Side-chain replacements in a nanobody directed at a Paenibacillus IS110 family transposase

The surface covered by the binder comprised an exposed loop of the target, the nearby amino terminus and one face of a helix, and it mixed charged side chains with aromatic and aliphatic ones. The target was an IS110 family transposase from Paenibacillus, possibly a single domain of it, and the binder was a nanobody (VHH). All structures and outcomes were computed rather than measured, so every statement about binding is a prediction from a modelled interface.

Target sequence: MQPVVGIDVAKGISVIQAFIDRNEPYGRMKNLQHGEKGFEQLGELLETLKQASGVEPVVVLEATGHYHRSLTEYLKRSGWTHYIV

Starting binder sequence: EVQLQASGGGFVQPGGSLRLSCAASGARFEYYAMGWFRQAPGKEREFVSAISAGPIGTHYYADSVKGRFTISRDNSKNTVYLQMNSLRAEDTATYYCAWGPNTRSEENVDYWGQGTQVTVSS

Predicted starting complex, target first:
Amino acid sequence: MQPVVGIDVAKGISVIQAFIDRNEPYGRMKNLQHGEKGFEQLGELLETLKQASGVEPVVVLEATGHYHRSLTEYLKRSGWTHYIV
Amino acid sequence: EVQLQASGGGFVQPGGSLRLSCAASGARFEYYAMGWFRQAPGKEREFVSAISAGPIGTHYYADSVKGRFTISRDNSKNTVYLQMNSLRAEDTATYYCAWGPNTRSEENVDYWGQGTQVTVSS
């Protein structure tokens, strides 16, 4: 089992979908505003997914340009494994 | 695609007890939180209790029900329970079970049950 949070990064906002396992969505698709509040909500989702699955989740970002910098800095600071595709 | 069937409501005198059940179908039960909200006539729906996902699960209670209500789950039966003791008139409401990643707030509830009526009166 490998939980994943997929993030489609845009200017100031991202679209997020968690997966508890391969091809299994976890919860609904959500919008994330870039900023402290939005990143806190992302962190809460990641912790919930970790608790539910018992496995450290991985974040996969799809980004155009450089809109992902603040999100990547948050993930790095918070210690979440992430990849940009 | 998740369906929730709540039951166990009824009429009870103050100080009495009821046990609510909510059976879930159509989804992986063990990966999601479940919980209970209630709505009295003329009031907004309010949080009552929740139990988080996982084999143990963290139990959460609204202040108004702590010490009187106990939430539990049986993953083998895809069912959450709410044991309600020392019932008071103010507990009279329709009780709705809730299912989702986090059922401590309505915004994170993915699916709601139909509700079951609890009436506490002498």
């Amino acid at each position: 089992m490998q939980p994943v949070v997929g993030i489609d990064v845009a200017k100031g906002i991202s679209v997020i979908q968690a997966f508890i396992d391969r091809n299994e969505p976890y919860g609904r698709m959500k919008n994330l505003q870039h900023g402290e509040k939005g990143f806190e909500q992302l962190g809460e989702l990641l912790e919930t997914l970790k608790q539910a699955s018992g496995v450290e989740p991985v974040v996969v970002l799809e980004a155009t340009g450089h809109y992902h910098r603040s999100l990547t800095e948050y993930l790095k600071r918070s210690g979440w494994t992430h990849y940009i595709v | 695609e998740v369906q929730l069937q709540a039951s166990g409501g009824g009429f009870v005198q103050p100080g009495g007890s009821l046990r609510l059940s909510c059976a879930a179908s159509g989804a992986r039960f063990e990966y999601y939180a479940m919980g209970w909200f209630r709505q009295a006539p003329g009031k907004e729906r309010e949080f009552v209790s929740a139990i988080s996902a996982g084999p143990i699960g963290t139990h959460y209670y609204a202040d108004s029900v702590k010490g009187r209500f106990t939430i539990s789950r049986d993953n083998s039966k895809n069912t959450v329970y709410l044991q309600m003791n020392s019932l008071r008139a103010e507990d009279t409401a329709t009780y709705y079970c809730a299912w989702g990643p986090n059922t401590r707030s309505e915004e994170n509830v993915d699916y709601w049950g139909q509700g079951t009526q609890v009436t506490v009166s002498s």

Residues are numbered sequentially along each chain, not by an antibody scheme. In the starting model, binder R28, Y31 and Y32 in CDR1 engaged the target's loop, with R28 forming a salt bridge to target E24. Binder A53 in CDR2 touched target A52, while P101, N102 and D110 in CDR3 reached both loop and helix. Each trial altered the best design so far, called the baseline.

Trial 1, P to W at position 101 with D to W at position 110, gave a predicted regression from the baseline. In CDR3, P101 had rested against target Y26 and G27, and D110 had formed a salt bridge with target R28. The variant could not be placed reliably on the target. Added bulk and the loss of charge were both plausible causes.

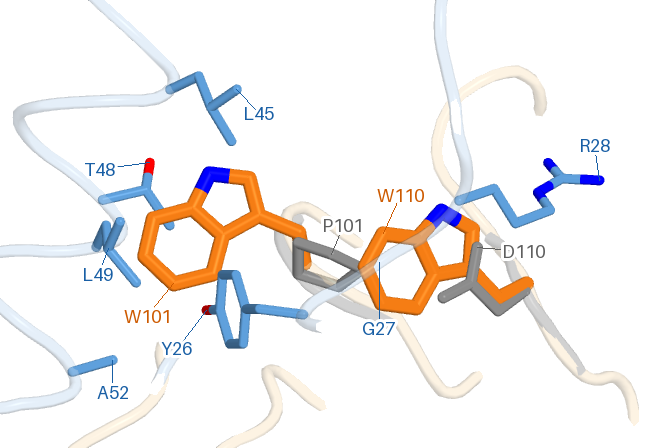
P to W at position 101 and D to W at position 110, overlaid on the earlier pose near target Y26, G27 and R28, with old side chains gray, new ones orange and target residues blue. Only one of the repeated predictions is pictured each time, with dashes for its possible hydrogen bonds; some don't hold up in repeat predictions, and the text doesn't count them.

Trial 2 changed Y to W at position 31 and D to Q at position 110, and the predicted outcome was a decline in binding. Binder Y31 had lain against target M1 and I20, with a backbone hydrogen bond to Y26. No dependable binding geometry emerged. Tryptophan may have fitted poorly, and neutral glutamine could not reproduce the salt bridge to target R28.

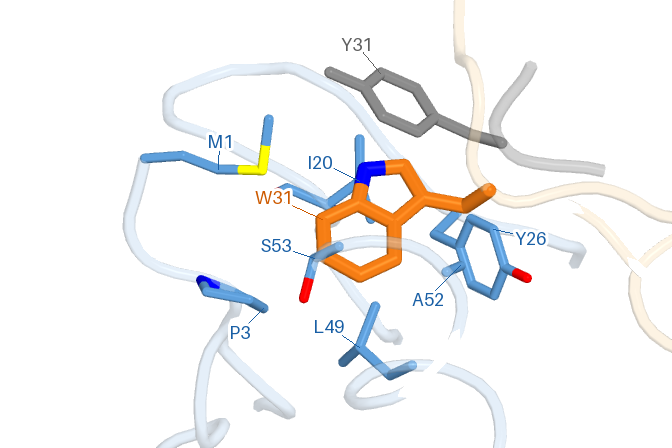
Y to W at position 31, overlaid on the earlier pose near target M1, I20 and Y26.

In trial 3, with P to G at position 101 and E to S at position 107, modelled binding weakened. Binder E107 had made no consistent contact, whereas P101 had covered target Y26 and G27. The variant's position was uncertain, but glycine would have removed both the contact surface and the rigidity of the proline ring.

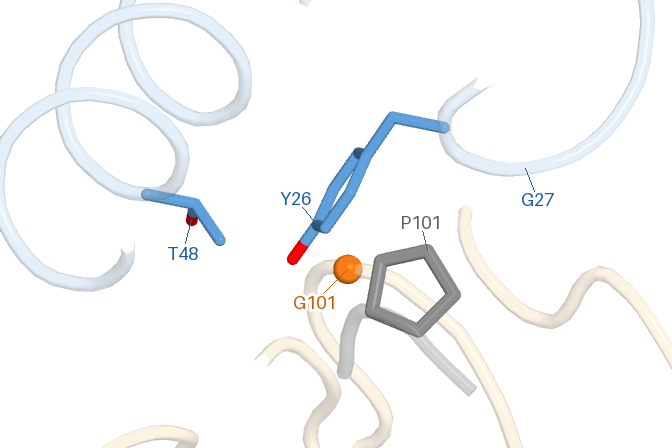
P to G at position 101, with target Y26, G27 and T48.

When introduced in trial 4, Y to K at position 32 and N to I at position 102 impaired predicted binding. Binder Y32 had lain against target Y26 and hydrogen-bonded to the backbone of G27, and binder N102 had hydrogen-bonded to target E44. The model gave no trustworthy complex. Lysine lacks the aromatic ring and isoleucine the polar group, so either could have contributed.

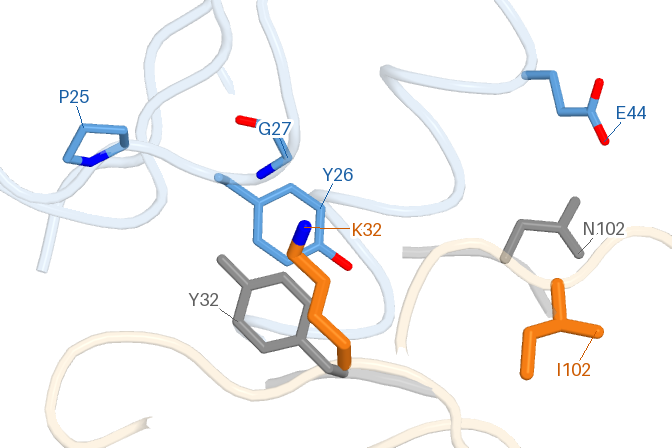
Y to K at position 32 and N to I at position 102, overlaid on the earlier pose near target Y26, G27 and E44.

Introducing Y to F at position 31 and D to I at position 110 in trial 5 led to looser predicted binding. Again the binder could not be located with confidence. Phenylalanine preserved the ring that had met target M1 and I20, so losing the charge opposite target R28 seemed the likelier cause, although neither replacement was tested alone.

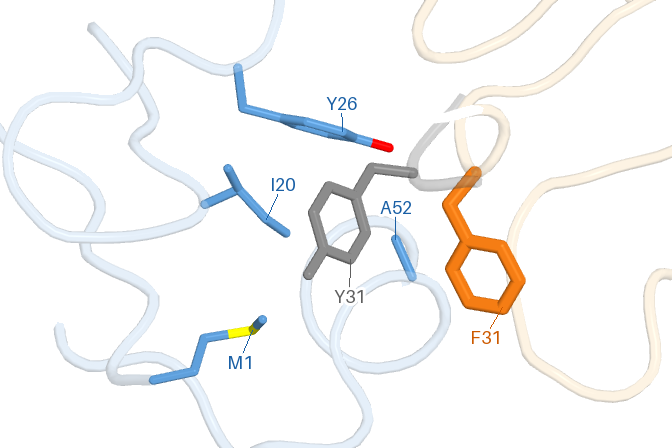
Y to F at position 31, overlaid on the earlier pose near target M1, I20 and Y26.

For predicted binding, S to Y at position 52 and S to R at position 105 in trial 6 were strongly beneficial. In CDR2, S52 had only grazed target Q51, whereas tyrosine lay against T48 and Q51. In CDR3, S105 had lacked a stable partner, whereas arginine formed salt bridges with target E40 and E44 and leaned on Q41. Binder I56 and T58 also engaged target Q51, and the backbone of binder P101 hydrogen-bonded to target T48. The longer side chains apparently reached an underused helix face, with arginine complementing its acidic patch. Both were carried into the baseline.

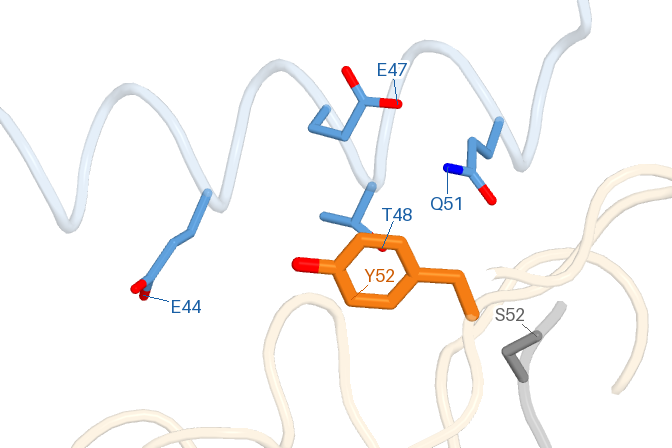
S to Y at position 52, with target E44, E47, T48 and Q51.

Trial 7, I to F at position 56 with R to G at position 104, was a predicted step down from the baseline. Binder I56 had touched target Q51, and R104 had lain against target E44 in a salt bridge. The binder adopted a different pose, with F56 against E44 and G104 making no lasting contact. Removing a positive charge from the acidic patch may have prompted the shift.

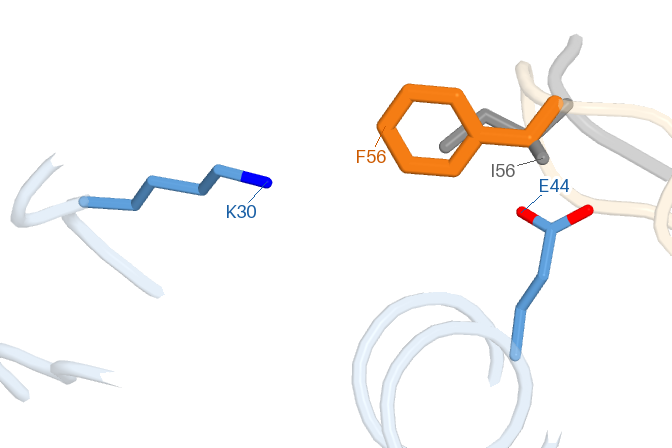
I to F at position 56, with the old binder overlaid on the new pose near target K30 and E44.

Trial 8 changed A to P at position 53 and N to D at position 108, and the predicted outcome was a large improvement. Proline kept the contact with target A52 and extended it to T48. Binder N108 had rested on target K30, while aspartate made a backbone hydrogen bond to K30 and a hydrogen bond to Q41, despite lying near the like charge of target E44. Binder P101 gained contact with target L45, E107 a salt bridge to target K37, and D110 a hydrogen bond to the backbone of target R28. Binder Y52, I56 and T58 lost their contacts with target Q51. A stiffer CDR2 and a better seated CDR3 may both have helped, and the pair entered the baseline.

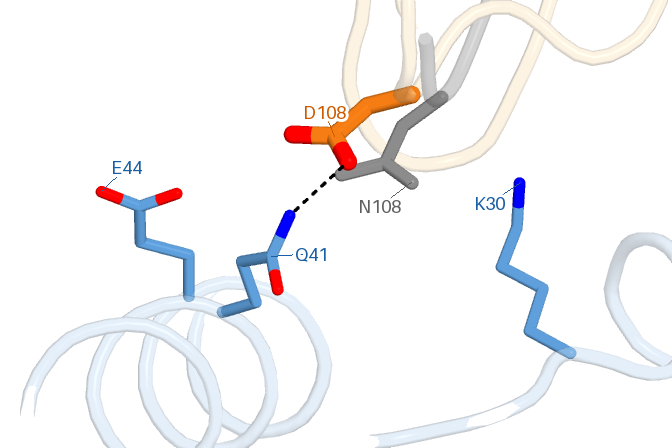
N to D at position 108, with target K30, Q41 and E44.

In trial 9, with P to V at position 55 and E to Y at position 107, modelled binding weakened sharply. Binder P55 had merely brushed target Q51, but E107 had been paired with target K37. No reliable arrangement was found. Loss of that salt bridge or a loosened CDR2 could have been responsible.

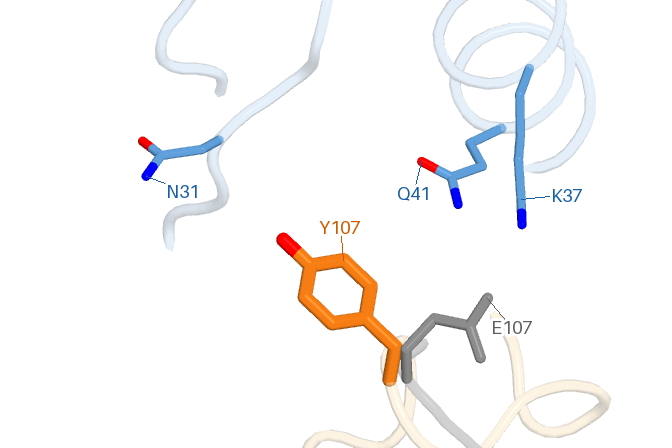
E to Y at position 107, with target N31, K37 and Q41.

When introduced in trial 10, P to M at position 101 and R to Y at position 105 greatly impaired predicted binding. Methionine retained the proline's contacts and added target K30. Tyrosine hydrogen-bonded to target E40 and lay against Q41 and E44, but the arginine's salt bridges were gone. Binder R104 paired with target E44, and E107 replaced D108 in bonding to target Q41. The new contacts apparently did not compensate for the lost charge, the lost proline rigidity, or both.

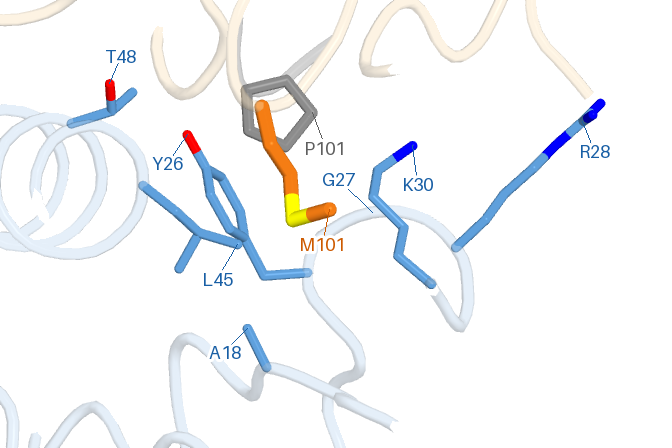
P to M at position 101, with target Y26, G27, K30, L45 and T48.

Introducing N to R at position 102 and D to Y at position 110 in trial 11 led to much looser predicted binding. Binder N102 had hydrogen-bonded to target E44, and D110 had by then been hydrogen-bonded to target R28 and paired with K30. The binder moved to another surface, where R102 met target A63 and I84, and Y110 met target T72, K76 and H82. The original site probably no longer accommodated this bulkier, more positive CDR3.

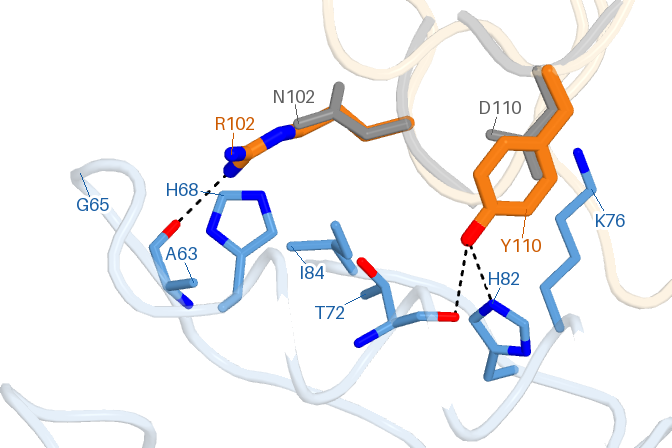
D to Y at position 110 and N to R at position 102, with the old binder overlaid on the new pose near target A63, T72, K76, H82 and I84.

For predicted binding, N to T at position 102 in trial 12 was beneficial. Threonine lay against target E44 instead of hydrogen-bonding to it. Binder Y52 then touched and hydrogen-bonded to E44, and binder R104 formed a salt bridge with it, although the backbone bond from binder P101 to target T48 was lost. The shorter side chain may have freed the glutamate for these partners. This replacement joined the baseline.

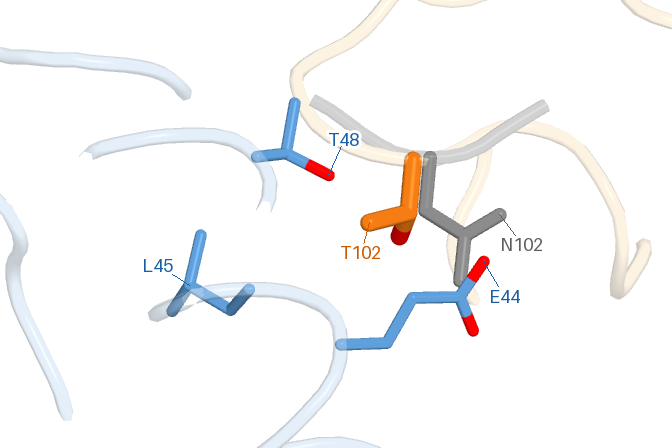
N to T at position 102, with target E44, L45 and T48.

Trial 13, P to G at position 101 alone, gave a predicted regression. Glycine made a backbone hydrogen bond to target T48 but gave up the contacts with Y26, G27 and L45. Binder Y52 shifted from target E44 toward E47 and Q51, and binder D110 lost its backbone bond to target R28. The proline therefore appeared both to fill the space between loop and helix and to position other interface residues.

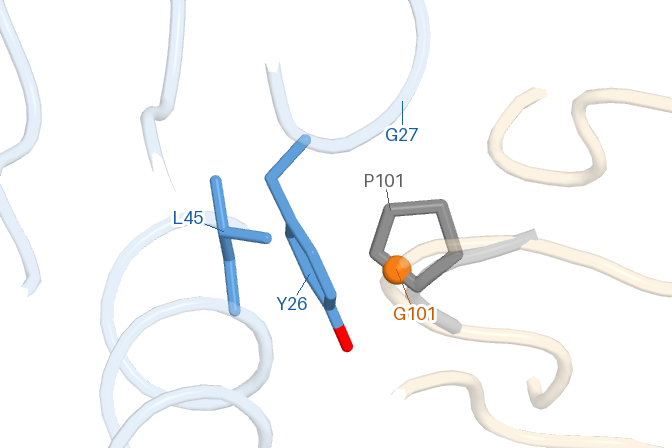
P to G at position 101, with target Y26, G27 and L45.

Trial 14 changed I to Q at position 56, and predicted binding was essentially unchanged. Isoleucine had again been touching target Q51, whereas glutamine found no regular partner. That contact seemed to contribute little, and the baseline kept I56.

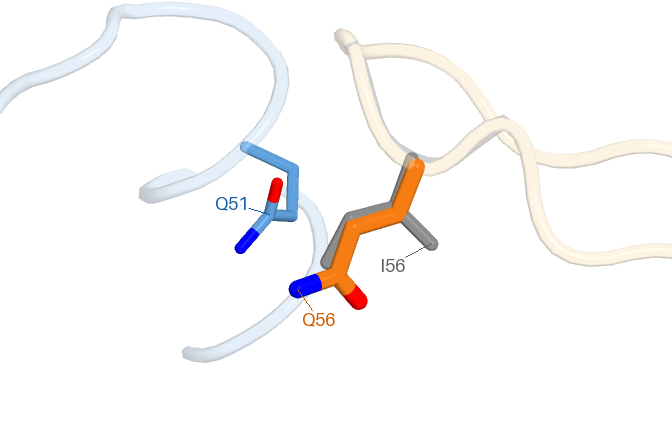
I to Q at position 56, with target Q51.

In trial 15, with Y to R at position 31 and G to A at position 54, modelled binding weakened markedly. Binder Y31 had nestled against target I20 and A52, while G54 had only skimmed target Q51. The variant had no well-defined placement. Arginine may have suited the nonpolar patch poorly, or alanine may have strained the CDR2 turn.

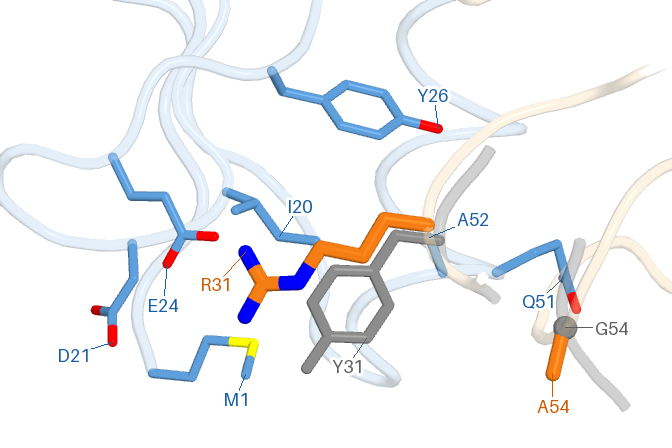
Y to R at position 31 and G to A at position 54, overlaid on the earlier pose near target I20, Y26, Q51 and A52.

When introduced in trial 16, Y to R at position 52 and I to P at position 56 impaired predicted binding. Arginine formed a salt bridge with target E44 but lost the tyrosine's close fit against E44 and T48. Proline made no persistent contact, and binder E107 lost its salt bridge to target K37. The ring may have been worth more than another charge, though proline could also have distorted CDR2.

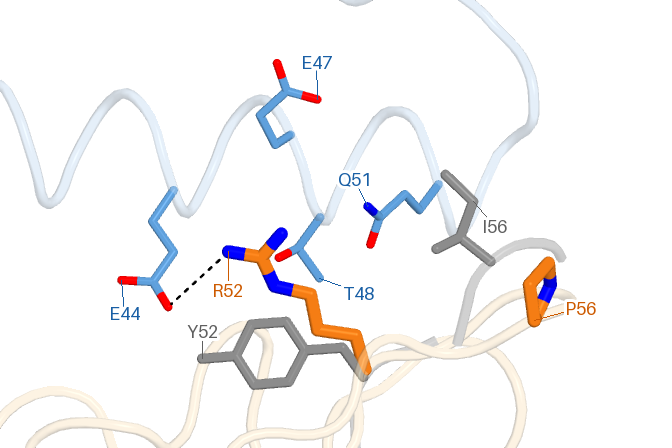
Y to R at position 52 and I to P at position 56, with target E44, E47, T48 and Q51.

The best design overall was that of trial 12, carrying Y52, P53, T102, R105 and D108. Its interface was modelled with confidence, and its predicted binding was far better than that of the starting nanobody.

Final binder sequence: EVQLQASGGGFVQPGGSLRLSCAASGARFEYYAMGWFRQAPGKEREFVSAIYPGPIGTHYYADSVKGRFTISRDNSKNTVYLQMNSLRAEDTATYYCAWGPTTRREEDVDYWGQGTQVTVSS

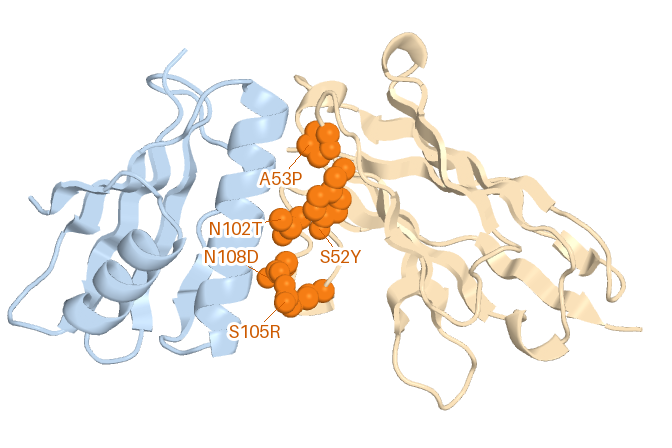
The whole final complex, with the target pale blue, the binder pale orange and side chains that differ from the start as orange spheres.

The predictions favored a binder that spanned the target's loop and helix and matched their charges. Positive side chains at binder positions 104 and 105 suited the patch formed by target E40 and E44, while acidic ones at 107 and 110 suited target K37, K30 and R28. Aspartate at 108 bonded to target K30 and Q41. Tyrosines at binder positions 31 and 32 covered target I20 and Y26, and tyrosine at 52 with proline at 53 covered the helix around T48. The clearest evidence, from single replacements, favored proline over glycine at 101 and threonine over asparagine at 102, and showed that 56 tolerated glutamine. Other preferences rested on paired replacements and were less certain. On that basis, the predictions argued against replacing the interface tyrosines or P101, and against removing the CDR3 charges, even in exchange for larger aromatic side chains.